The target is a DUF1311 domain-containing protein from Enterobacterales.

Target sequence: MNQDINNSVVMGCVDQASDAAKKDMNIVYQKIYKIIKARGIPDITSKFETARKNWIASRENWWDVQGLIIGSPMYSVCRMDMNISRVNELNDLLEQIQN

Starting binder sequence: SNAFLVFILSYLLARGRRIEGRGNPIATRYSIRFLRQLLGIPPGDDDDSDDDDANARELSRLLAALARAIRRIAAQ

The two are predicted to dock like this:
């Protein structure tokens, strides 16, 4: 059954997609971490974790800018887009290193 | 009024059209799930499809449905 579309429905759908992408990011991140750790290259896991922390900080600052300029629904859409885009980037990396 | 709703849905339509044009399989599957939830379409067995051509057609169908919904809302 179709439902009437309103701001609340849009917000709920965007938040659900953002949360699903966040969970997928964590899954893919751990798979990559395990593979690169097994390779034993000096400092590789530390650099990978630092890159993740920097990405999170950059994302949060960008969210704040979007929220101040545009407002509530677009802030949430930006959050969803960034999370989904990151899942795609991490999956590309995983595919490259799995061979 | 519906002005902001039309704006955000139009943004989501444009976003979906960009994903459709690039053809990325992962982004397409995320978009199908998102658009079905947004349009109130129940999940089905085809949500799990690995058939890239079927998914591309489904994304196009869902984007057309979103475009129709936007026109309906804008007329209110």
């Amino acid at each position: 059954m179709n439902q009437d579309i309103n701001n609340s429905v849009v917000m709920g759908c965007v938040d659900q997609a953002s949360d699903a992408a966040k969970k997928d990011m964590n899954i893919v991140y751990q798979k990559i971490y395990k593979i690169i750790k097994a390779r034993g290259i000096p400092d590789i896991t530390s650099k990978f974790e630092t890159a993740r922390k920097n990405w999170i900080a950059s994302r949060e600052n960008w969210w704040d800018v979007q929220g101040l300029i545009i407002g509530s629904p677009m802030y949430s859409v930006c959050r969803m887009d960034m999370n989904i885009s990151r899942v795609n980037e991490l999956n590309d990396l995983l595919e490259q290193i799995q061979n | 009024s519906n002005a902001f709703l039309v704006f955000i849905l139009s943004y989501l339509l444009a976003r979906g059209r960009r994903i459709e044009g690039r053809g990325n399989p992962i982004a397409t599957r995320y978009s199908i799930r998102f658009l079905r939830q947004l349009l109130g379409i129940p999940p089905g067995d085809d949500d799990d499809s690995d058939d890239d051509d079927a998914n591309a057609r489904e994304l196009s169908r869902l984007l057309a449905a979103l475009a129709r919904a936007i026109r309906r809302i804008a007329a209110q």

All structures and binding outcomes here are a computer model's predictions, not measurements.

## Mutant 1: Tryptophan at position 5

The starting minibinder, which served as the initial running best, was mutated from L to W at position 5. In its first helix, L5 had rested against target residues I5 and N6. Predicted binding was greatly reduced, and leucine was retained. The mutant could not be placed reliably on the target, possibly because the bulky indole did not fit where leucine had.

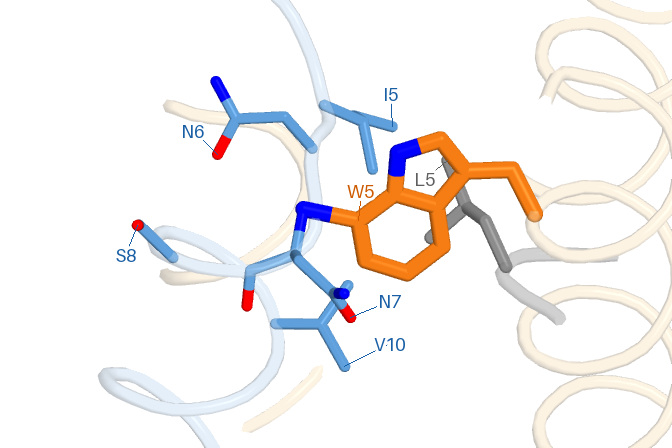
L to W at position 5, with the old side chain in gray, the new one in orange, and target I5, N6, N7, S8 and V10 in blue. Here and below, any dashes link polar atoms that lie close in one sampled model; the text goes by what most predictions agree on, which may be fewer bonds.

## Mutant 2: Tyrosine at position 5

L to Y at position 5 put a different ring beside target I5 and N6. This mutant was also predicted to bind far worse than the running best and was dropped. Again no dependable complex emerged. Together, the two results suggested a site better suited to a compact aliphatic side chain than to a large aromatic one.

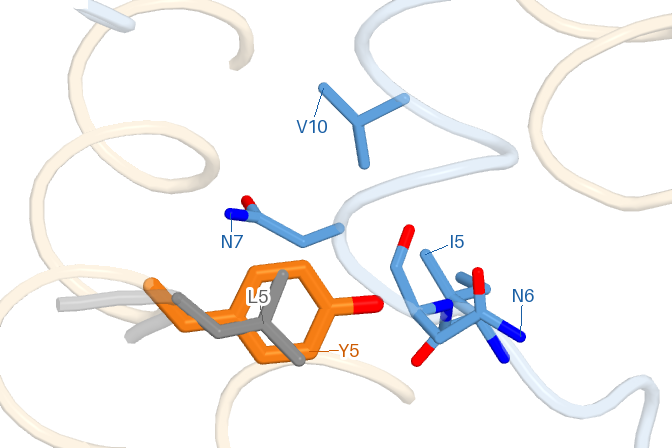
L to Y at position 5, beside target I5, N6, N7 and V10.

## Mutant 3: Phenylalanine at position 8

I to F at position 8 replaced a first-helix residue that lay against target P73, M74 and V77. The mutation was predicted to be tolerated but brought no gain, so isoleucine stayed. The ring kept those partners and also reached target V10 and M11. There was apparently room for it, but broader contact did not translate into better predicted binding.

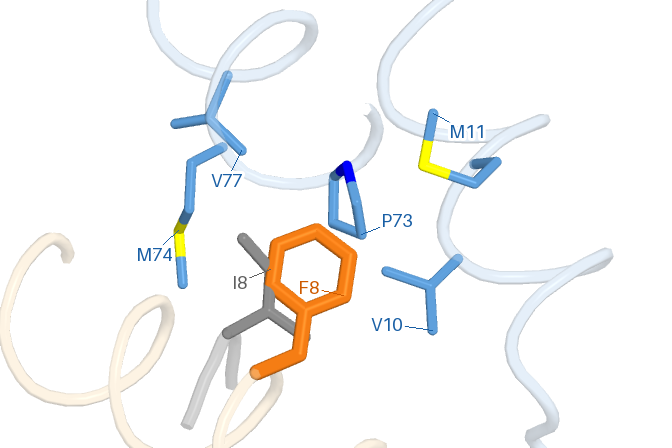
I to F at position 8, among target V10, M11, P73, M74 and V77.

## Mutant 4: Aspartate at position 16

G to D at position 16 added a charged side chain to the first helix, where glycine had made no lasting target contact. Predicted affinity increased, and this mutant became the running best. D16 did not engage the target either, but its binder neighbour R15 now leaned on target M80. Replacing a flexible glycine may have steadied the helix, although the contacts did not establish a cause.

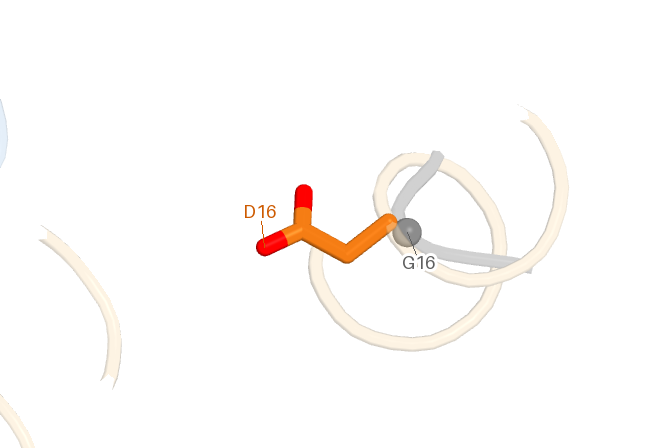
G to D at position 16, with no target residue near enough to be drawn.

## Mutant 5: Alanine at position 30

Y to A at position 30 shortened a side chain in the binder's second helix. Y30 had nestled against target A21, I84 and V87 and hydrogen-bonded to target D24. The mutation was predicted to be severely damaging and was discarded. No convincing bound arrangement remained, probably because a methyl group could supply neither the ring's packing nor the hydrogen bond.

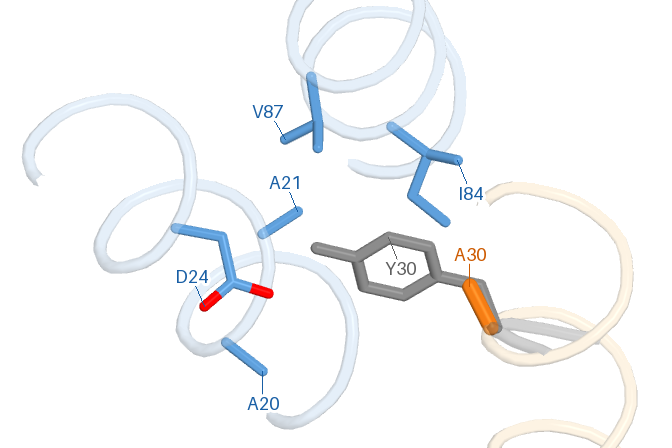
Y to A at position 30, overlaid on the earlier design's pose with target A20, A21, D24, I84 and V87.

## Mutant 6: Methionine at position 30

Y to M at position 30 placed a long, flexible, nonpolar side chain where tyrosine had met target A21, D24, I84 and V87. Predicted affinity decreased sharply, so Y30 stayed. The binder's position on the target became uncertain, suggesting that hydrophobic bulk alone was not enough here.

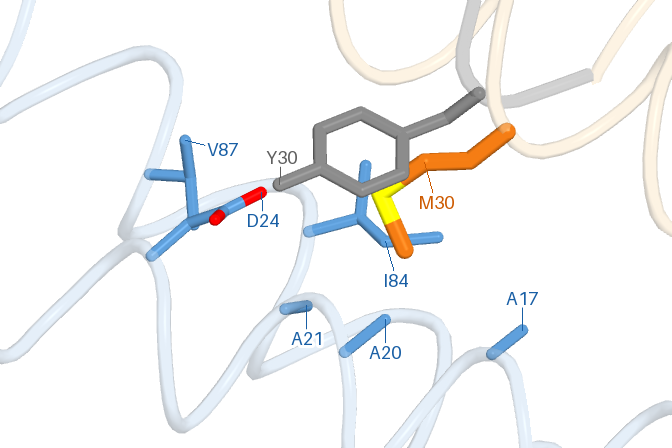
Y to M at position 30, overlaid on the earlier design's pose near target A21, D24, I84 and V87.

## Mutant 7: Phenylalanine at position 30

Y to F at position 30 kept the ring that lay against target A21, I84 and V87, without the hydroxyl that reached target D24. Predicted binding was again greatly reduced, and the mutant was set aside. It gave no trustworthy complex. Since only the hydroxyl differed, the bond to D24 was probably critical, which would fit all three replacements.

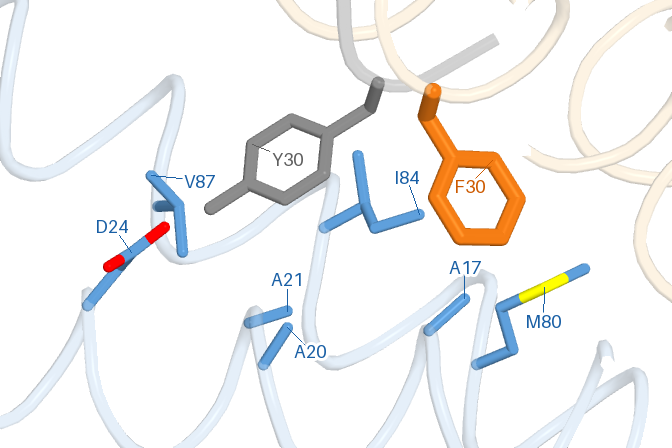
Y to F at position 30, overlaid on the earlier design's pose near target A21, D24, M80, I84 and V87.

## Mutant 8: Glycine at position 1

S to G at position 1 altered the binder's N-terminus, where serine had only grazed target N7. Predicted binding was essentially unchanged, and serine was kept. Glycine made no persistent contact, so the original touch probably contributed little.

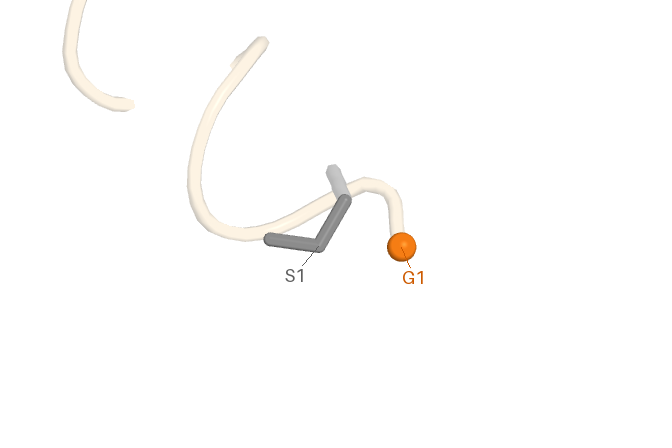
S to G at position 1, with no target residue close enough to show.

## Mutant 9: Leucine at position 40

G to L at position 40 changed the loop after the second helix, where glycine had brushed target M1 and Q3. The mutation was expected to hurt binding and was not adopted. Leucine made only faint contact with target Q3 and V9, while binder Q37 and L38 lost their backbone hydrogen bonds to Q3. Glycine can take backbone angles that other residues disfavor, and these may have supported the neighbouring bonds.

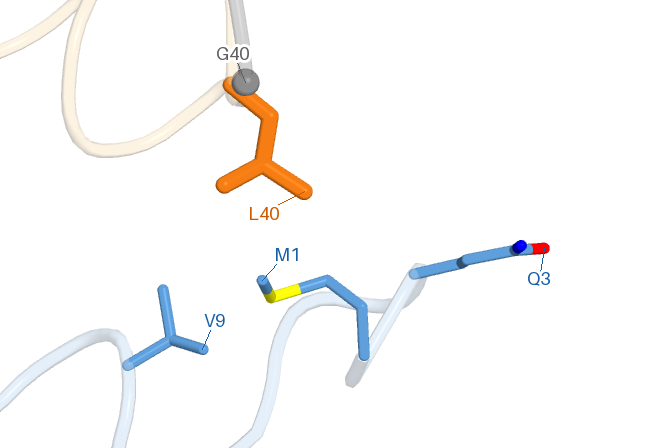
G to L at position 40, next to target M1, Q3 and V9.

## Mutant 10: Asparagine at position 37

Q to N at position 37 shortened a second-helix amide by one methylene group. Q37 had lain against target C13, hydrogen-bonded to target Q16 and shared a backbone hydrogen bond with target Q3. Predicted binding improved, and N37 joined D16 in the running best. Asparagine made the same contacts, so these did not explain the gain. Perhaps the shorter side chain gave up less freedom in forming them.

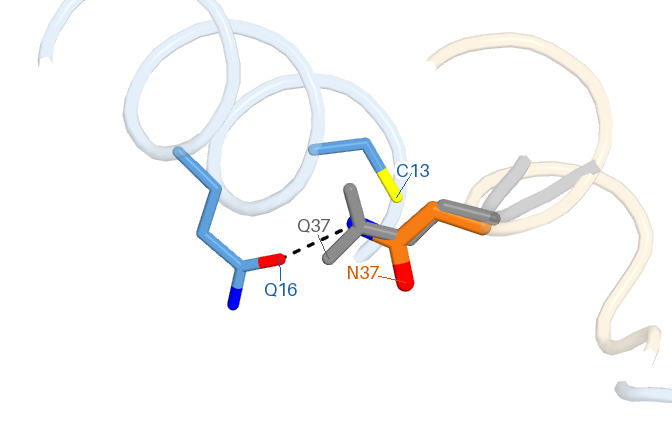
Q to N at position 37, with target C13 and Q16.

## Mutant 11: Histidine at position 2

N to H at position 2 fell at the start of the first helix, where asparagine had no regular target partner. Predicted affinity stayed about level, and the running best stood. Histidine found no partner either, which was the likely reason it made little difference.

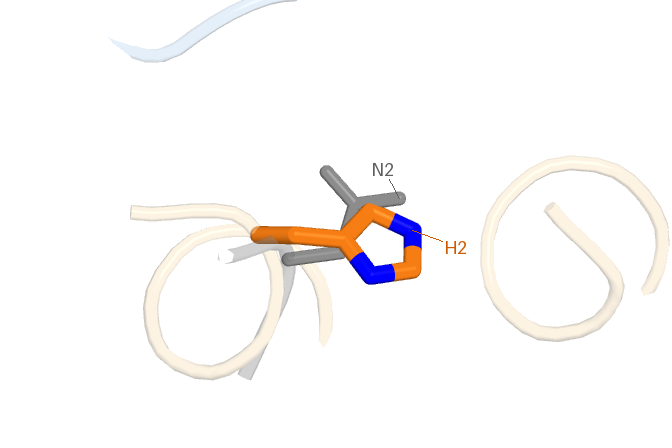
N to H at position 2, with no target residue within drawing distance.

## Mutant 12: Isoleucine at position 37

N to I at position 37 exchanged the amide that contacted target Q3, C13 and Q16 for a branched hydrocarbon. This mutant was predicted to bind much worse, so N37 remained. No reliable binding geometry was found. Unlike glutamine and asparagine, isoleucine had no side-chain group to hydrogen-bond with Q16, and its branching near the backbone may also have crowded the site.

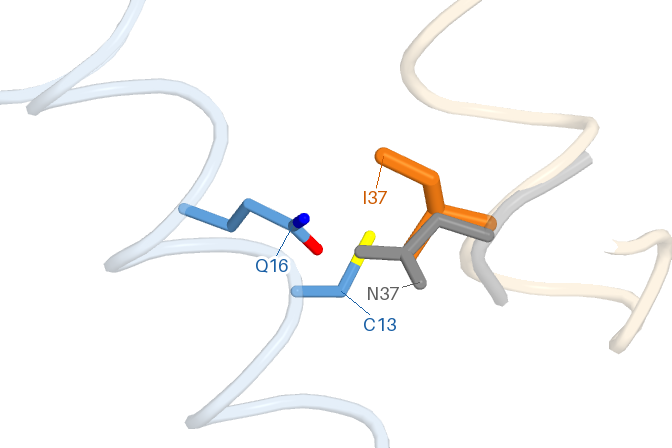
N to I at position 37, alongside target C13 and Q16.

## Mutant 13: Valine at position 40

G to V at position 40 replaced the loop glycine, which in the running best lightly touched target N2 and Q3. Predicted affinity decreased, and glycine was retained. Valine settled against Q3, but binder N37 and L38 lost their backbone hydrogen bonds to that residue. Leucine had caused the same loss, strengthening the inference that the local geometry depended on glycine.

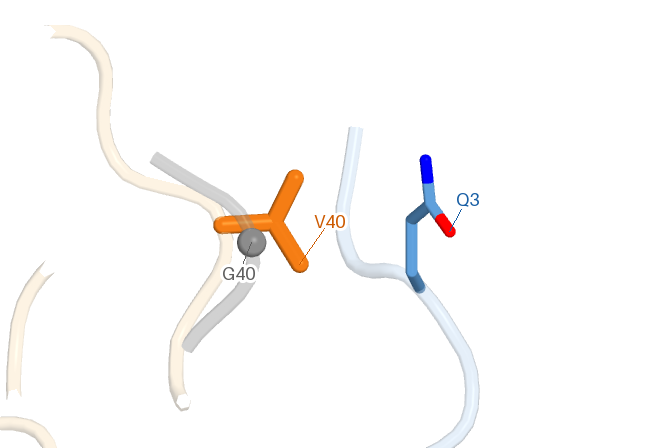
G to V at position 40, beside target Q3.

## Mutant 14: Serine at position 24

N to S at position 24 lay in the loop before the second helix, where asparagine had made marginal contact with target N88. The mutation was predicted to be neutral and was not carried forward. Serine formed a hydrogen bond to N88, but such a bond may bring little when it merely replaces bonds to water.

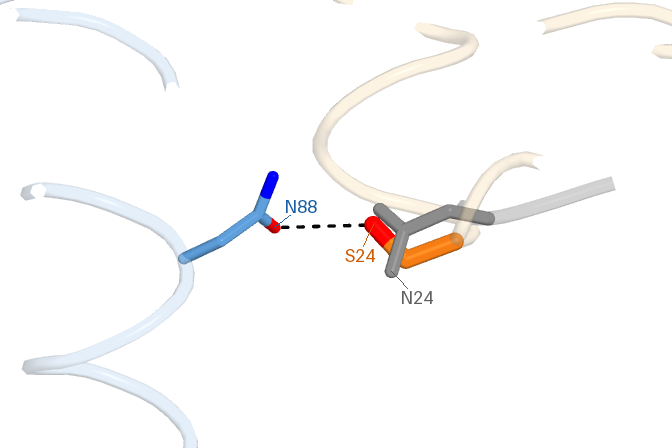
N to S at position 24, near target N88.

## Mutant 15: Lysine at position 27

A to K at position 27 introduced a long, positively charged side chain into the second helix, where alanine had just reached target N88. The mutation was predicted to be advantageous, and the running best now carried D16, K27 and N37. Lysine only skimmed target I84, S85 and N88, and binder R15 lost its contact with target M80, so the contacts offered no clear explanation. Longer-range attraction to acidic target residues such as D81 was one possibility.

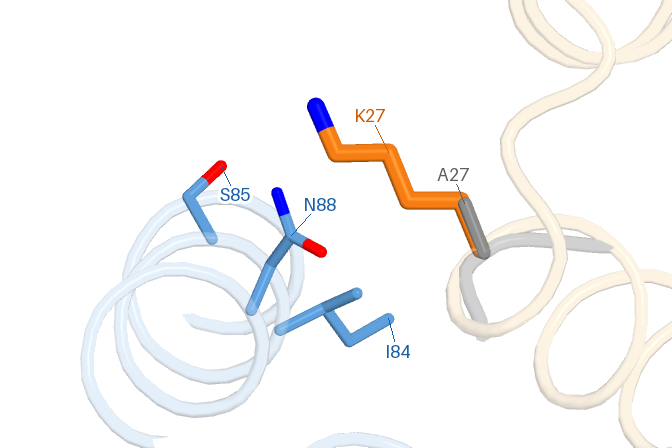
A to K at position 27, with target I84, S85 and N88.

## Mutant 16: Phenylalanine at position 72

R to F at position 72 replaced a third-helix residue in glancing contact with target M1. The mutant was predicted to bind about as well as the running best, which kept its arginine. Phenylalanine had no stable target contact, although elsewhere binder I8 regained its contact with target P73. Position 72 seemed too peripheral to matter much.

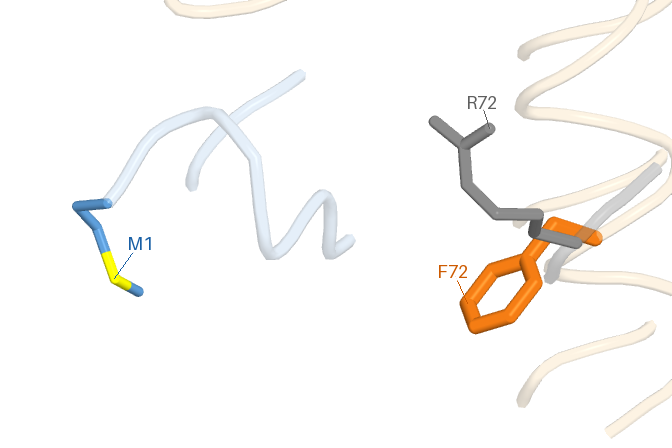
R to F at position 72, shown with target M1.

## Mutant 17: Glutamine at position 12

L to Q at position 12 put a polar amide in the first helix, where leucine had pressed against target V77. Predicted binding was drastically reduced, and leucine stayed. The mutant had no well-defined placement on the target. Burying an amide against a nonpolar surface would probably cost it its bonds to water without offering replacements.

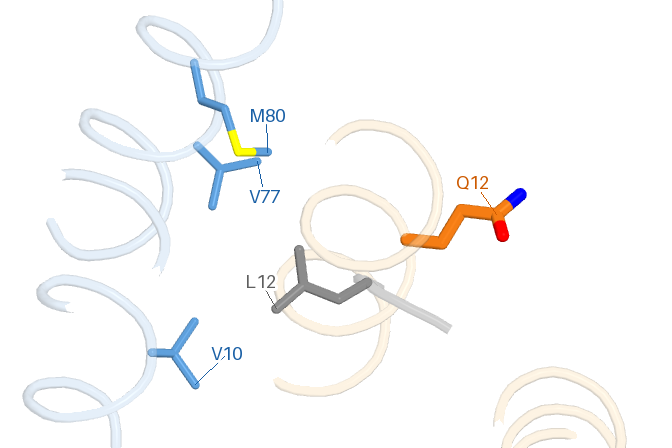
L to Q at position 12, among target V10, V77 and M80.

## The overall best design

Mutant 15 was the overall best, combining G to D at position 16, A to K at position 27 and Q to N at position 37. It was predicted to bind far better than the starting binder, and its interface was modelled with confidence.

Final binder sequence: SNAFLVFILSYLLARDRRIEGRGNPIKTRYSIRFLRNLLGIPPGDDDDSDDDDANARELSRLLAALARAIRRIAAQ

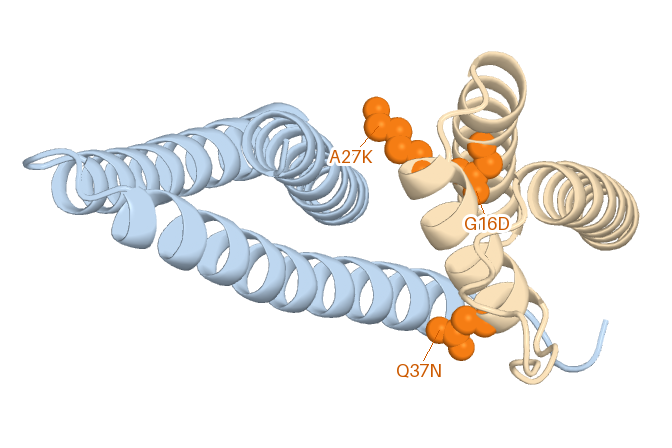
The whole final complex, with the target in pale blue, the binder in pale orange, and the mutated side chains D16, K27 and N37 as orange spheres.

## What this target wants from a binder

On the binder's first helix, the predictions favored a largely nonpolar face, with leucine at position 5 against target I5 and N6, and leucine at position 12 against target V77. Position 8 accepted either isoleucine or phenylalanine. Binder F4, L9 and Y11 extended this face and R15 formed a salt bridge with target D81, although none of these was mutated.

On the second helix, the predictions favored tyrosine at position 30, with its ring on target A21, I84 and V87 and its hydroxyl at target D24. Position 37 did best with a short amide beside target C13 and Q16. Binder F34 and L38, both untested, supplied hydrophobic packing around target C13. Aspartate at position 16 and lysine at position 27 improved predicted binding despite little or no direct contact, while glycine at position 40 appeared to preserve backbone hydrogen bonds to target Q3.

The predictions argued against large aromatics at position 5, a polar amide at 12, losing the tyrosine hydroxyl at 30, isoleucine at 37 and branched hydrophobic side chains at 40.